The starting design was a three-helix minibinder of 63 residues, modelled against a largely helical, hydrophobic surface of a thioesterase from Pseudomonadota.

Target: MLKRLKEYATTAYQRTFKPMNLYFRMMRILLKCWFNKITQDAFKPTEVDFRVWPLDMDINIHMNNARYLSMMDLGRIHHMGKAGMLKQVFKNKWMPVVAKIDIRYIRPIGPFQKYTLKTEITNFDEKYFHMKQTFICKGHEVAVAHLKGLFLDKHGKKMTSEEILSYLPKTK

Starting binder: SEEEIKEELVDLAMYFLGRPMQRLAEEIYGSLEGLSPEEKRARERKAARKLVDAYFEAAKKAQ

Modelled complex:
């Protein structure tokens, strides 16, 4: 059962097109990350492949700008999962917060187009993780975002980047 | 067990995807306006469970 669900999460993404297809993509990311035992260095970029599923109306030829933000949320959840942070965040009741997003839309993504969402931590200071998220179609950057993020602890207090980094599993 | 995995996924969806689950509950059950916070949470959790069940059913059919 679990192995088949993981396979479904990996392969069925491209076939989900119902009104709930964003929700199925959300479930795919959660299942893949929560039950994944393999982690990597948090500073190594991560990539997730998606496809634009247009609404039932064919006249909507571009991915909506609000949808970019939703997919970026999934990309960051995926990144936390690959870094081995997702369980720590859930157990400790930390709240990830995006303080700022600056996004540049370079080229629209059309219906049914495949794209890769790349997520990486580019820098950090005492308060913030600085991240870059890039939408890539056929090897070309089609949107690029720069973000500042942080975590709140269970009491709503801002956590330092050093505190968060101390919870990362060591990699070889 | 399958039931335990489904409940874990519901818990995760409620924690990491709270706004999407609220939106899904509104899509399924209509406006949550006027409900207590507890009633809203209950409707959201029911929606999350419907999503998880639908995901499992889709996975079974994919083979």
């Amino acid at each position: 059962m679990l192995k088949r669900l993981k396979e479904y999460a990996t392969t069925a993404y491209q076939r989900t097109f119902k009104p709930m297809n964003l929700y199925f993509r959300m479930m795919r990311i959660l299942l893949k990350c929560w039950f994944n035992k393999i982690t990597q260095d948090a500073f190594k970029p991560t990539e997730v492949d998606f496809r634009v599923w247009p609404l039932d109306m064919d006249i909507n030829i571009h991915m909506n700008n609000a949808r970019y933000l939703s997919m970026m949320d999934l990309g960051r959840i995926h990144h936390m999962g690959k870094a081995g942070m997702l369980k720590q965040v859930f157990k400790n009741k930390w709240m990830p917060v995006v303080a700022k997003i600056d996004i540049r839309y370079i080229r629209p993504i059309g219906p049914f187009q495949k794209y890769t969402l790349k997520t990486e931590i580019t820098n950090f200071d005492e308060k913030y993780f600085h991240m870059k998220q890039t939408f890539i179609c056929k090897g070309h950057e089609v949107a690029v975002a720069h973000l500042k993020g942080l975590f709140l602890d269970k009491h709503g207090k801002k956590m330092t980047s050093e505190e968060i980094l101390s919870y990362l599993p060591k990699t070889k | 067990s399958e039931e335990e995995i489904k409940e874990e996924l519901v818990d995760l969806a409620m924690y990491f995807l709270g706004r999407p689950m609220q939106r899904l509950a509104e899509e399924i059950y209509g406006s949550l306006e006027g409900l207590s916070p507890e009633e809203k949470r209950a409707r959201e959790r029911k929606a999350a469970r419907k999503l998880v069940d639908a995901y499992f059913e889709a996975a079974k059919k994919a083979q």

The binder's first helix and following loop lay along target Met26 to Phe35 and reached the patch around Phe90. Its second helix met target Tyr23, and its third covered Phe24 and Met27. All structures and binding effects described here were computed, not measured.

The first round's replacement, p.Leu9Ile, likely made a much tighter binder than the starting design, and it became the running best. Both side chains packed against target Met27 and Leu31, while binder Ile5 lost touch with Phe35. The contacts did not explain the gain, though isoleucine's branch near the backbone may have fitted better.

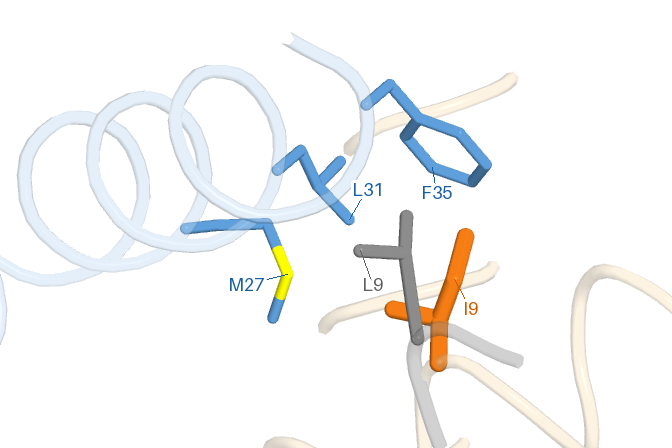
The p.Leu9Ile site with target Met27, Leu31 and Phe35, showing, as in every close-up, the old side chain gray, the new orange and the target's residues blue. In every panel, a dashed line is a polar contact in that particular model; a bond that most other predictions lack is treated as absent in the text.

According to the structural model, p.Leu12Ala with p.Glu27Asp decreased binding. In this first-helix position, alanine kept target Trp34 and touched Leu30 but no longer reached Phe90. On the second helix, aspartate retained the hydrogen bond to target Tyr23 without glutamate's packing. Either shortening could have been responsible.

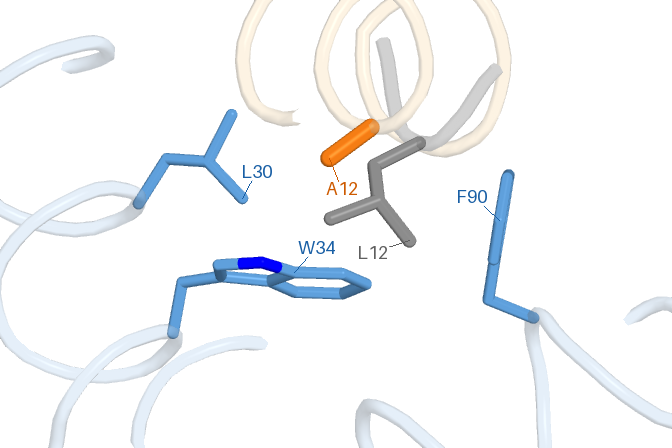
The p.Leu12Ala site with target Leu30, Trp34 and Phe90.

For p.Arg23Asp with p.Leu51Tyr, the predicted result was a large loss relative to the running best. Binder Arg23 had been near the like charge of target Arg67, and Leu51 had packed against Tyr23, Phe24 and Met27. The variant could not be placed reliably, so its contacts were unknown. Crowding by the larger tyrosine was one possible cause.

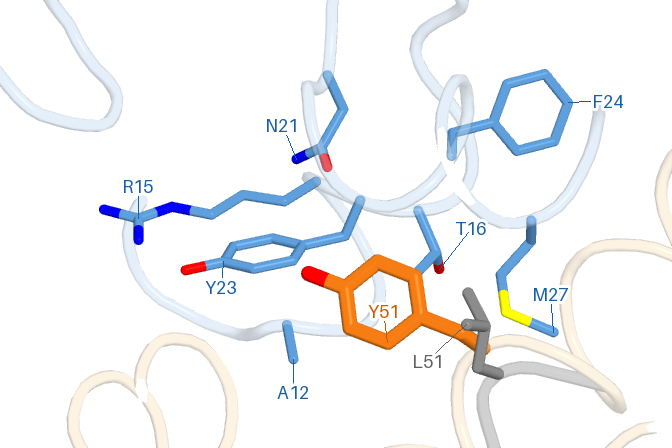
The p.Leu51Tyr site with target Ala12, Arg15, Thr16, Asn21, Tyr23, Phe24 and Met27.

In the variant with p.Leu24Lys and p.Tyr55Val, the modelled interaction was greatly weakened. Lysine still rested on target Tyr23, as leucine had. On the third helix, Tyr55 had spanned target Phe24, Met27, Arg28 and Leu31; valine kept the first two and touched Tyr8. Both the lost ring and the added charge may have been costly.

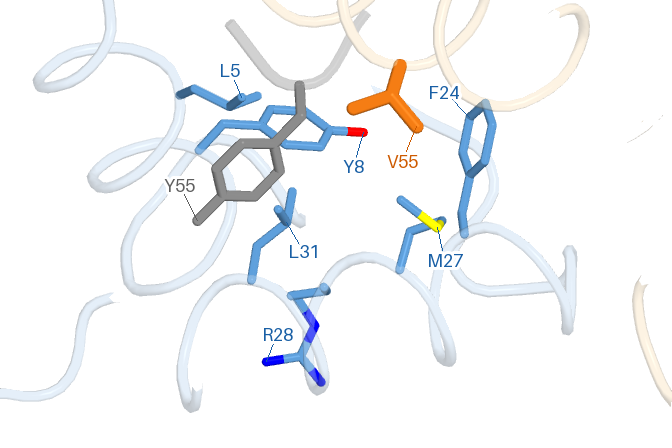
The p.Tyr55Val site with target Leu5, Tyr8, Phe24, Met27, Arg28 and Leu31.

The next round's pair, p.Tyr15Phe and p.Tyr55Ser, likely gave a looser binder. Phenylalanine kept target Phe90 and Lys93 and added Val89, but without a hydroxyl it lost the hydrogen bond to the Trp94 backbone. Serine only grazed target Phe24 and Met27. A polar anchor and a broad packing surface thus went together, and their effects could not be separated.

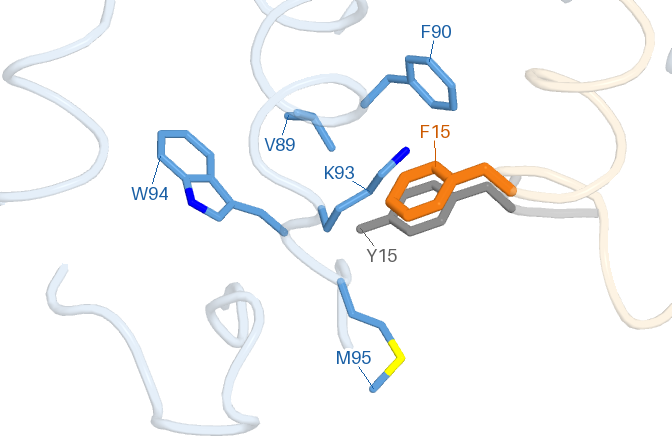
The p.Tyr15Phe site with target Val89, Phe90, Lys93, Trp94 and Met95.

The model indicated that p.Leu24His with p.Ala54Asp reduced binding. Histidine kept the packing on target Tyr23 and added a hydrogen bond involving backbone. Aspartate, like alanine, lay against target Phe24. Shielding a carboxylate from water beside a nonpolar ring is usually costly, which may have outweighed the new bond.

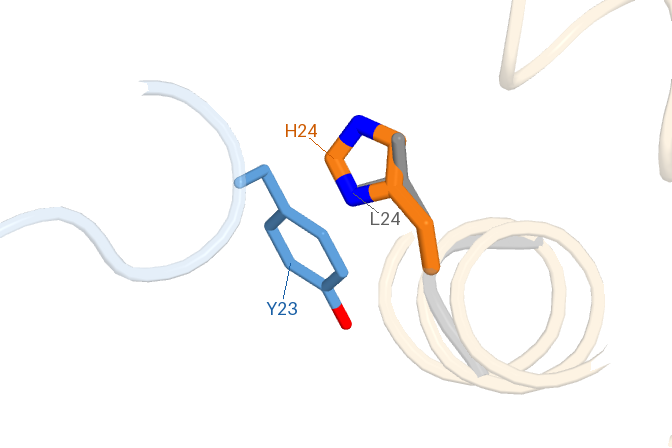
The p.Leu24His site with target Tyr23, the old binder overlaid on the new pose.

Combining p.Ile9Leu with p.Tyr55Ser produced a large computed loss. The restored leucine touched only target Leu31, serine touched only Met27, and the binder shifted on the target. This drop exceeded the earlier one involving Ser55, consistent with the value of Ile9, although the accompanying replacements differed.

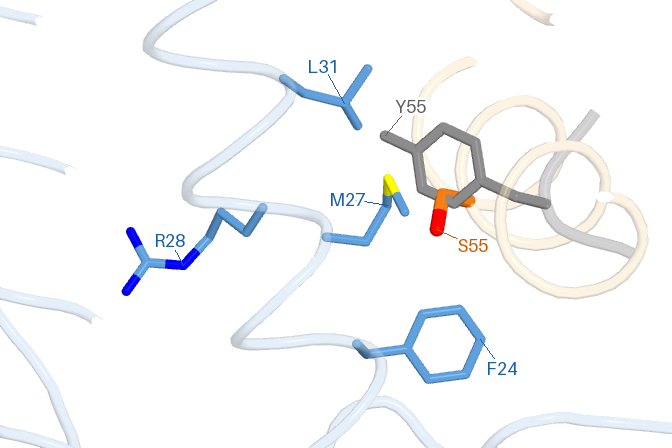
The p.Tyr55Ser site with target Phe24, Met27, Arg28 and Leu31.

In the p.Arg19Tyr variant, the predicted interaction was weakened. Neither side chain at this second-helix position made a lasting contact with the target, so the interface offered no direct explanation.

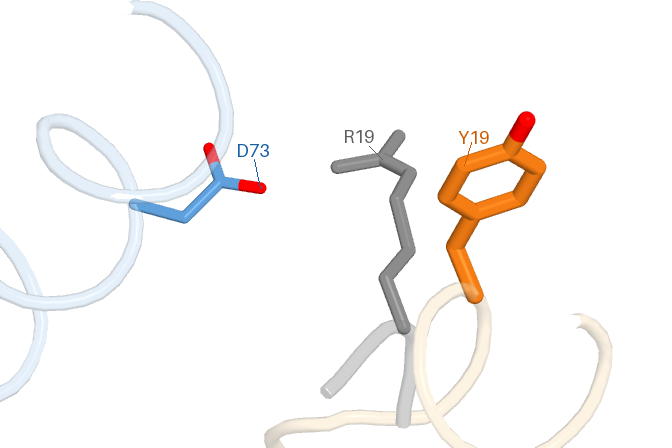
The p.Arg19Tyr site with target Asp73.

Together, p.Phe16Leu and p.Pro20Ser likely loosened binding. Binder Phe16, at the end of the first helix, had packed among target Leu30, Leu86, Val89 and Phe90. Leucine kept only Leu86 and added Ile77, while serine, like proline, touched target Met26. The smaller residue at 16 may have underfilled this hydrophobic site.

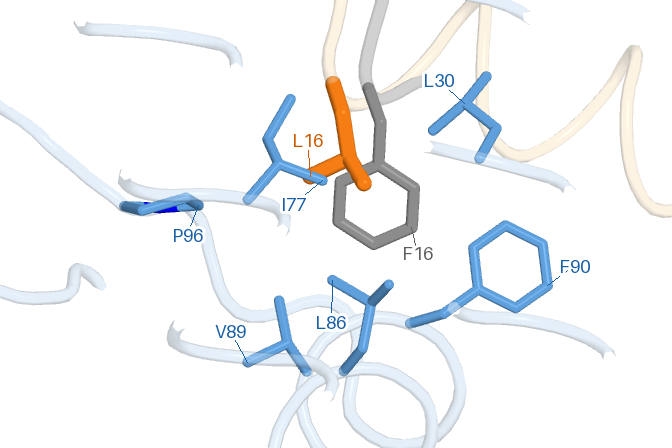
The p.Phe16Leu site with target Leu30, Ile77, Leu86, Val89, Phe90 and Pro96.

According to the model, p.Leu17Phe increased binding, and it joined Ile9 in the running best. From the loop after the first helix, leucine had reached target Met26 and Leu30. Phenylalanine kept both and extended to Leu74 and Ile77, probably burying more nonpolar surface. First-helix contacts also rearranged, with binder Ile5 and Glu8 taking over target Trp34 from Leu12.

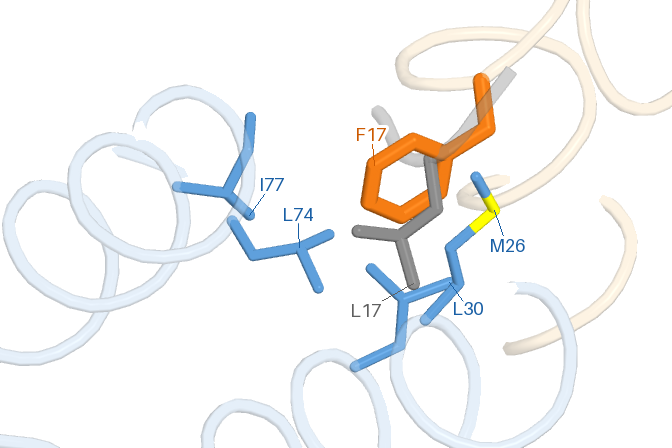
The p.Leu17Phe site with target Met26, Leu30, Leu74 and Ile77.

For p.Pro20Glu, the computed result was near parity with the running best, which stayed unchanged. Glutamate kept proline's contact with target Met26 but brought its negative charge near Asp73. Proline was evidently not essential here, and any repulsion seemed small or offset.

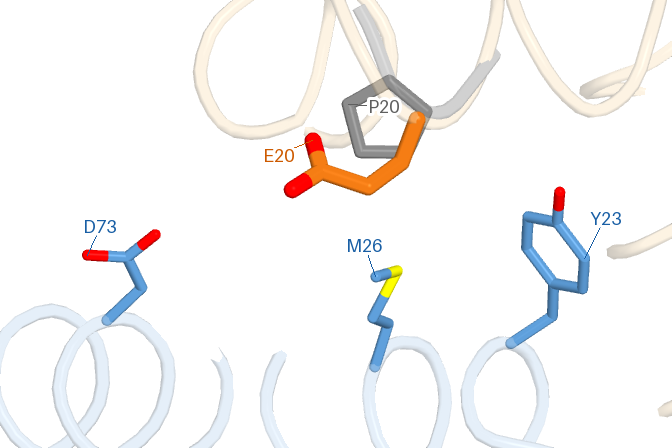
The p.Pro20Glu site with target Tyr23, Met26 and Asp73.

With p.Glu27Asp alone, the modelled interaction was weakened. Glutamate had hydrogen-bonded to target Tyr23, whereas aspartate merely brushed Ala12, Arg15 and Tyr23. Since the charge was unchanged, reach probably mattered. Aspartate had kept the bond in the earlier paired variant but lost packing, so both rounds suggested a poorer fit for the shorter chain.

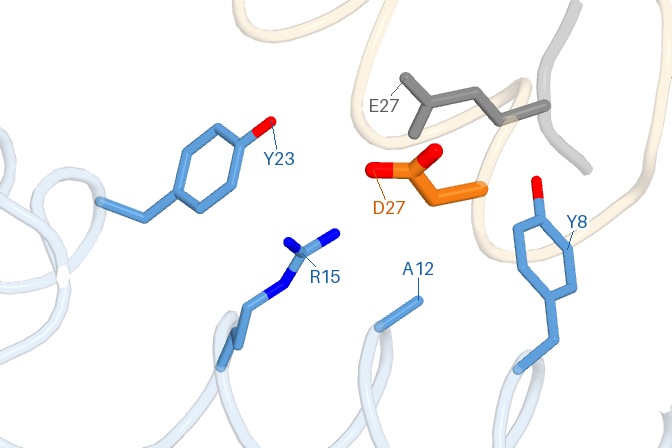
The p.Glu27Asp site with target Tyr8, Ala12, Arg15 and Tyr23.

The replacement p.Phe16Ile likely made a looser binder. In the running best, the ring touched target Ile77, Leu86, Val89 and Phe90; isoleucine retained only Ile77. Together with the leucine variant, this suggested that the site needed the size and shape of a ring as well as hydrophobicity.

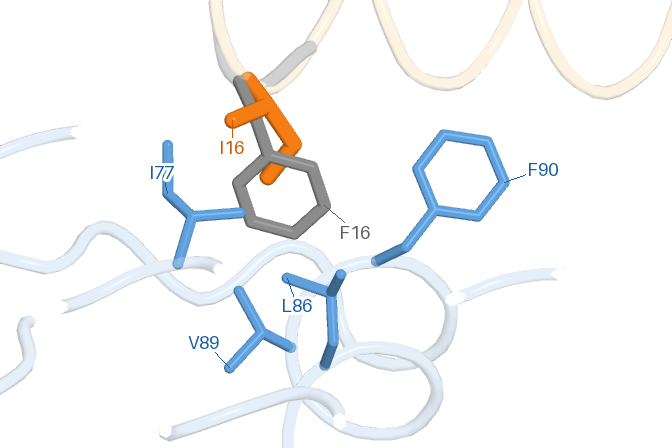
The p.Phe16Ile site with target Ile77, Leu86, Val89 and Phe90.

In the structural model, p.Ala58Leu decreased binding. Both residues packed from the third helix onto target Phe24, so the extra bulk found no new partner, and binder Tyr55 lost a contact with target Tyr8. There may have been little room to spare.

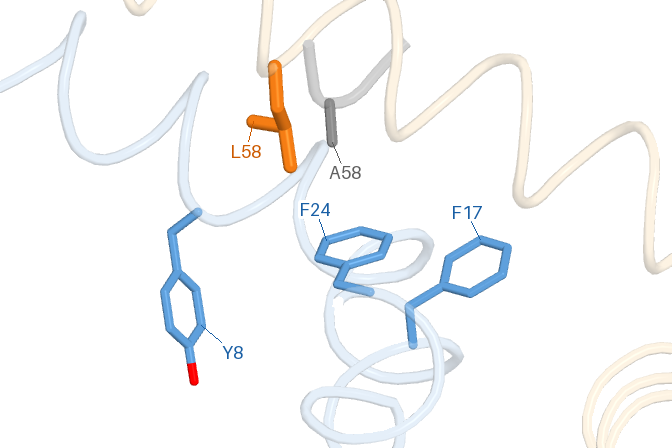
The p.Ala58Leu site with target Tyr8, Phe17 and Phe24.

For p.Leu12Phe with p.Lys60Leu, predicted binding was about level with the running best, and neither was kept. Phenylalanine added target Leu86 and Lys87 to leucine's Leu30 and Phe90, while position 60 touched target Met1 either way. Wider contact did not guarantee a gain, though opposing effects could have cancelled.

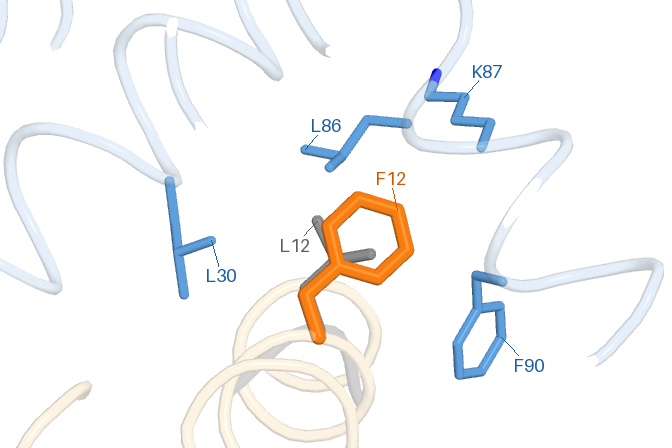
The p.Leu12Phe site with target Leu30, Leu86, Lys87 and Phe90.

In the variant with p.Pro20Trp and p.Glu26Trp, the computed interaction was strengthened, and both were kept. Proline had touched only target Met26, whereas Trp20 spread across Leu22, Tyr23, Met26, Ser70 and Leu74, covering surface that serine and glutamate had not reached. Binder position 26 had no persistent target contact before or after. Trp20 was therefore the likelier contributor, but it was never tried alone.

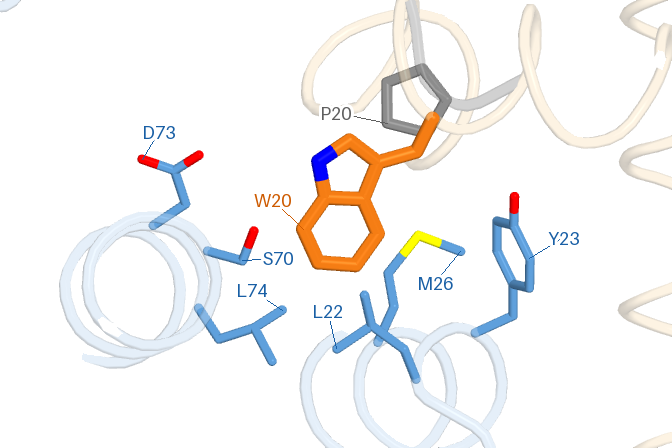
The p.Pro20Trp site with target Leu22, Tyr23, Met26, Ser70, Asp73 and Leu74.

That variant was the best overall, carrying p.Leu9Ile, p.Leu17Phe, p.Pro20Trp and p.Glu26Trp. Its interface was modelled with confidence, and it was predicted to bind far better than the starting design.

Final binder: SEEEIKEEIVDLAMYFFGRWMQRLAWEIYGSLEGLSPEEKRARERKAARKLVDAYFEAAKKAQ

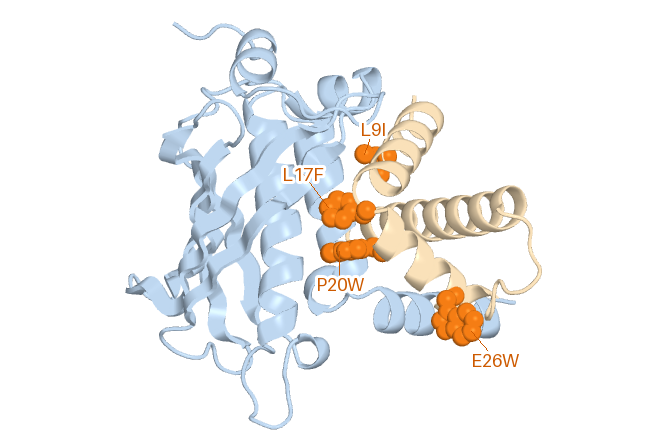
The final complex, with the target pale blue, the binder pale orange and side chains that differ from the start as orange spheres.

For this target, the predictions favored closely fitted hydrophobic side chains: binder Ile9 against target Met27 and Leu31, Phe16 among Ile77, Leu86, Val89 and Phe90, and Phe17 reaching Leu74 and Ile77. Glutamate suited binder position 27, near target Tyr23, and alanine suited position 58, against Phe24. Paired replacements gave less certain support to binder Trp20 over target Met26, Tyr55 across Phe24 to Leu31, Leu51 beside them, and Tyr15 with its bond to the target backbone.

The predictions argued against shrinking the binder's rings at 16 and 55, shortening Glu27, enlarging Ala58 or exchanging Arg19 for tyrosine, and more tentatively against polar or charged residues at 24 and 54. Added bulk appeared most useful where it reached uncovered hydrophobic surface around target Leu74.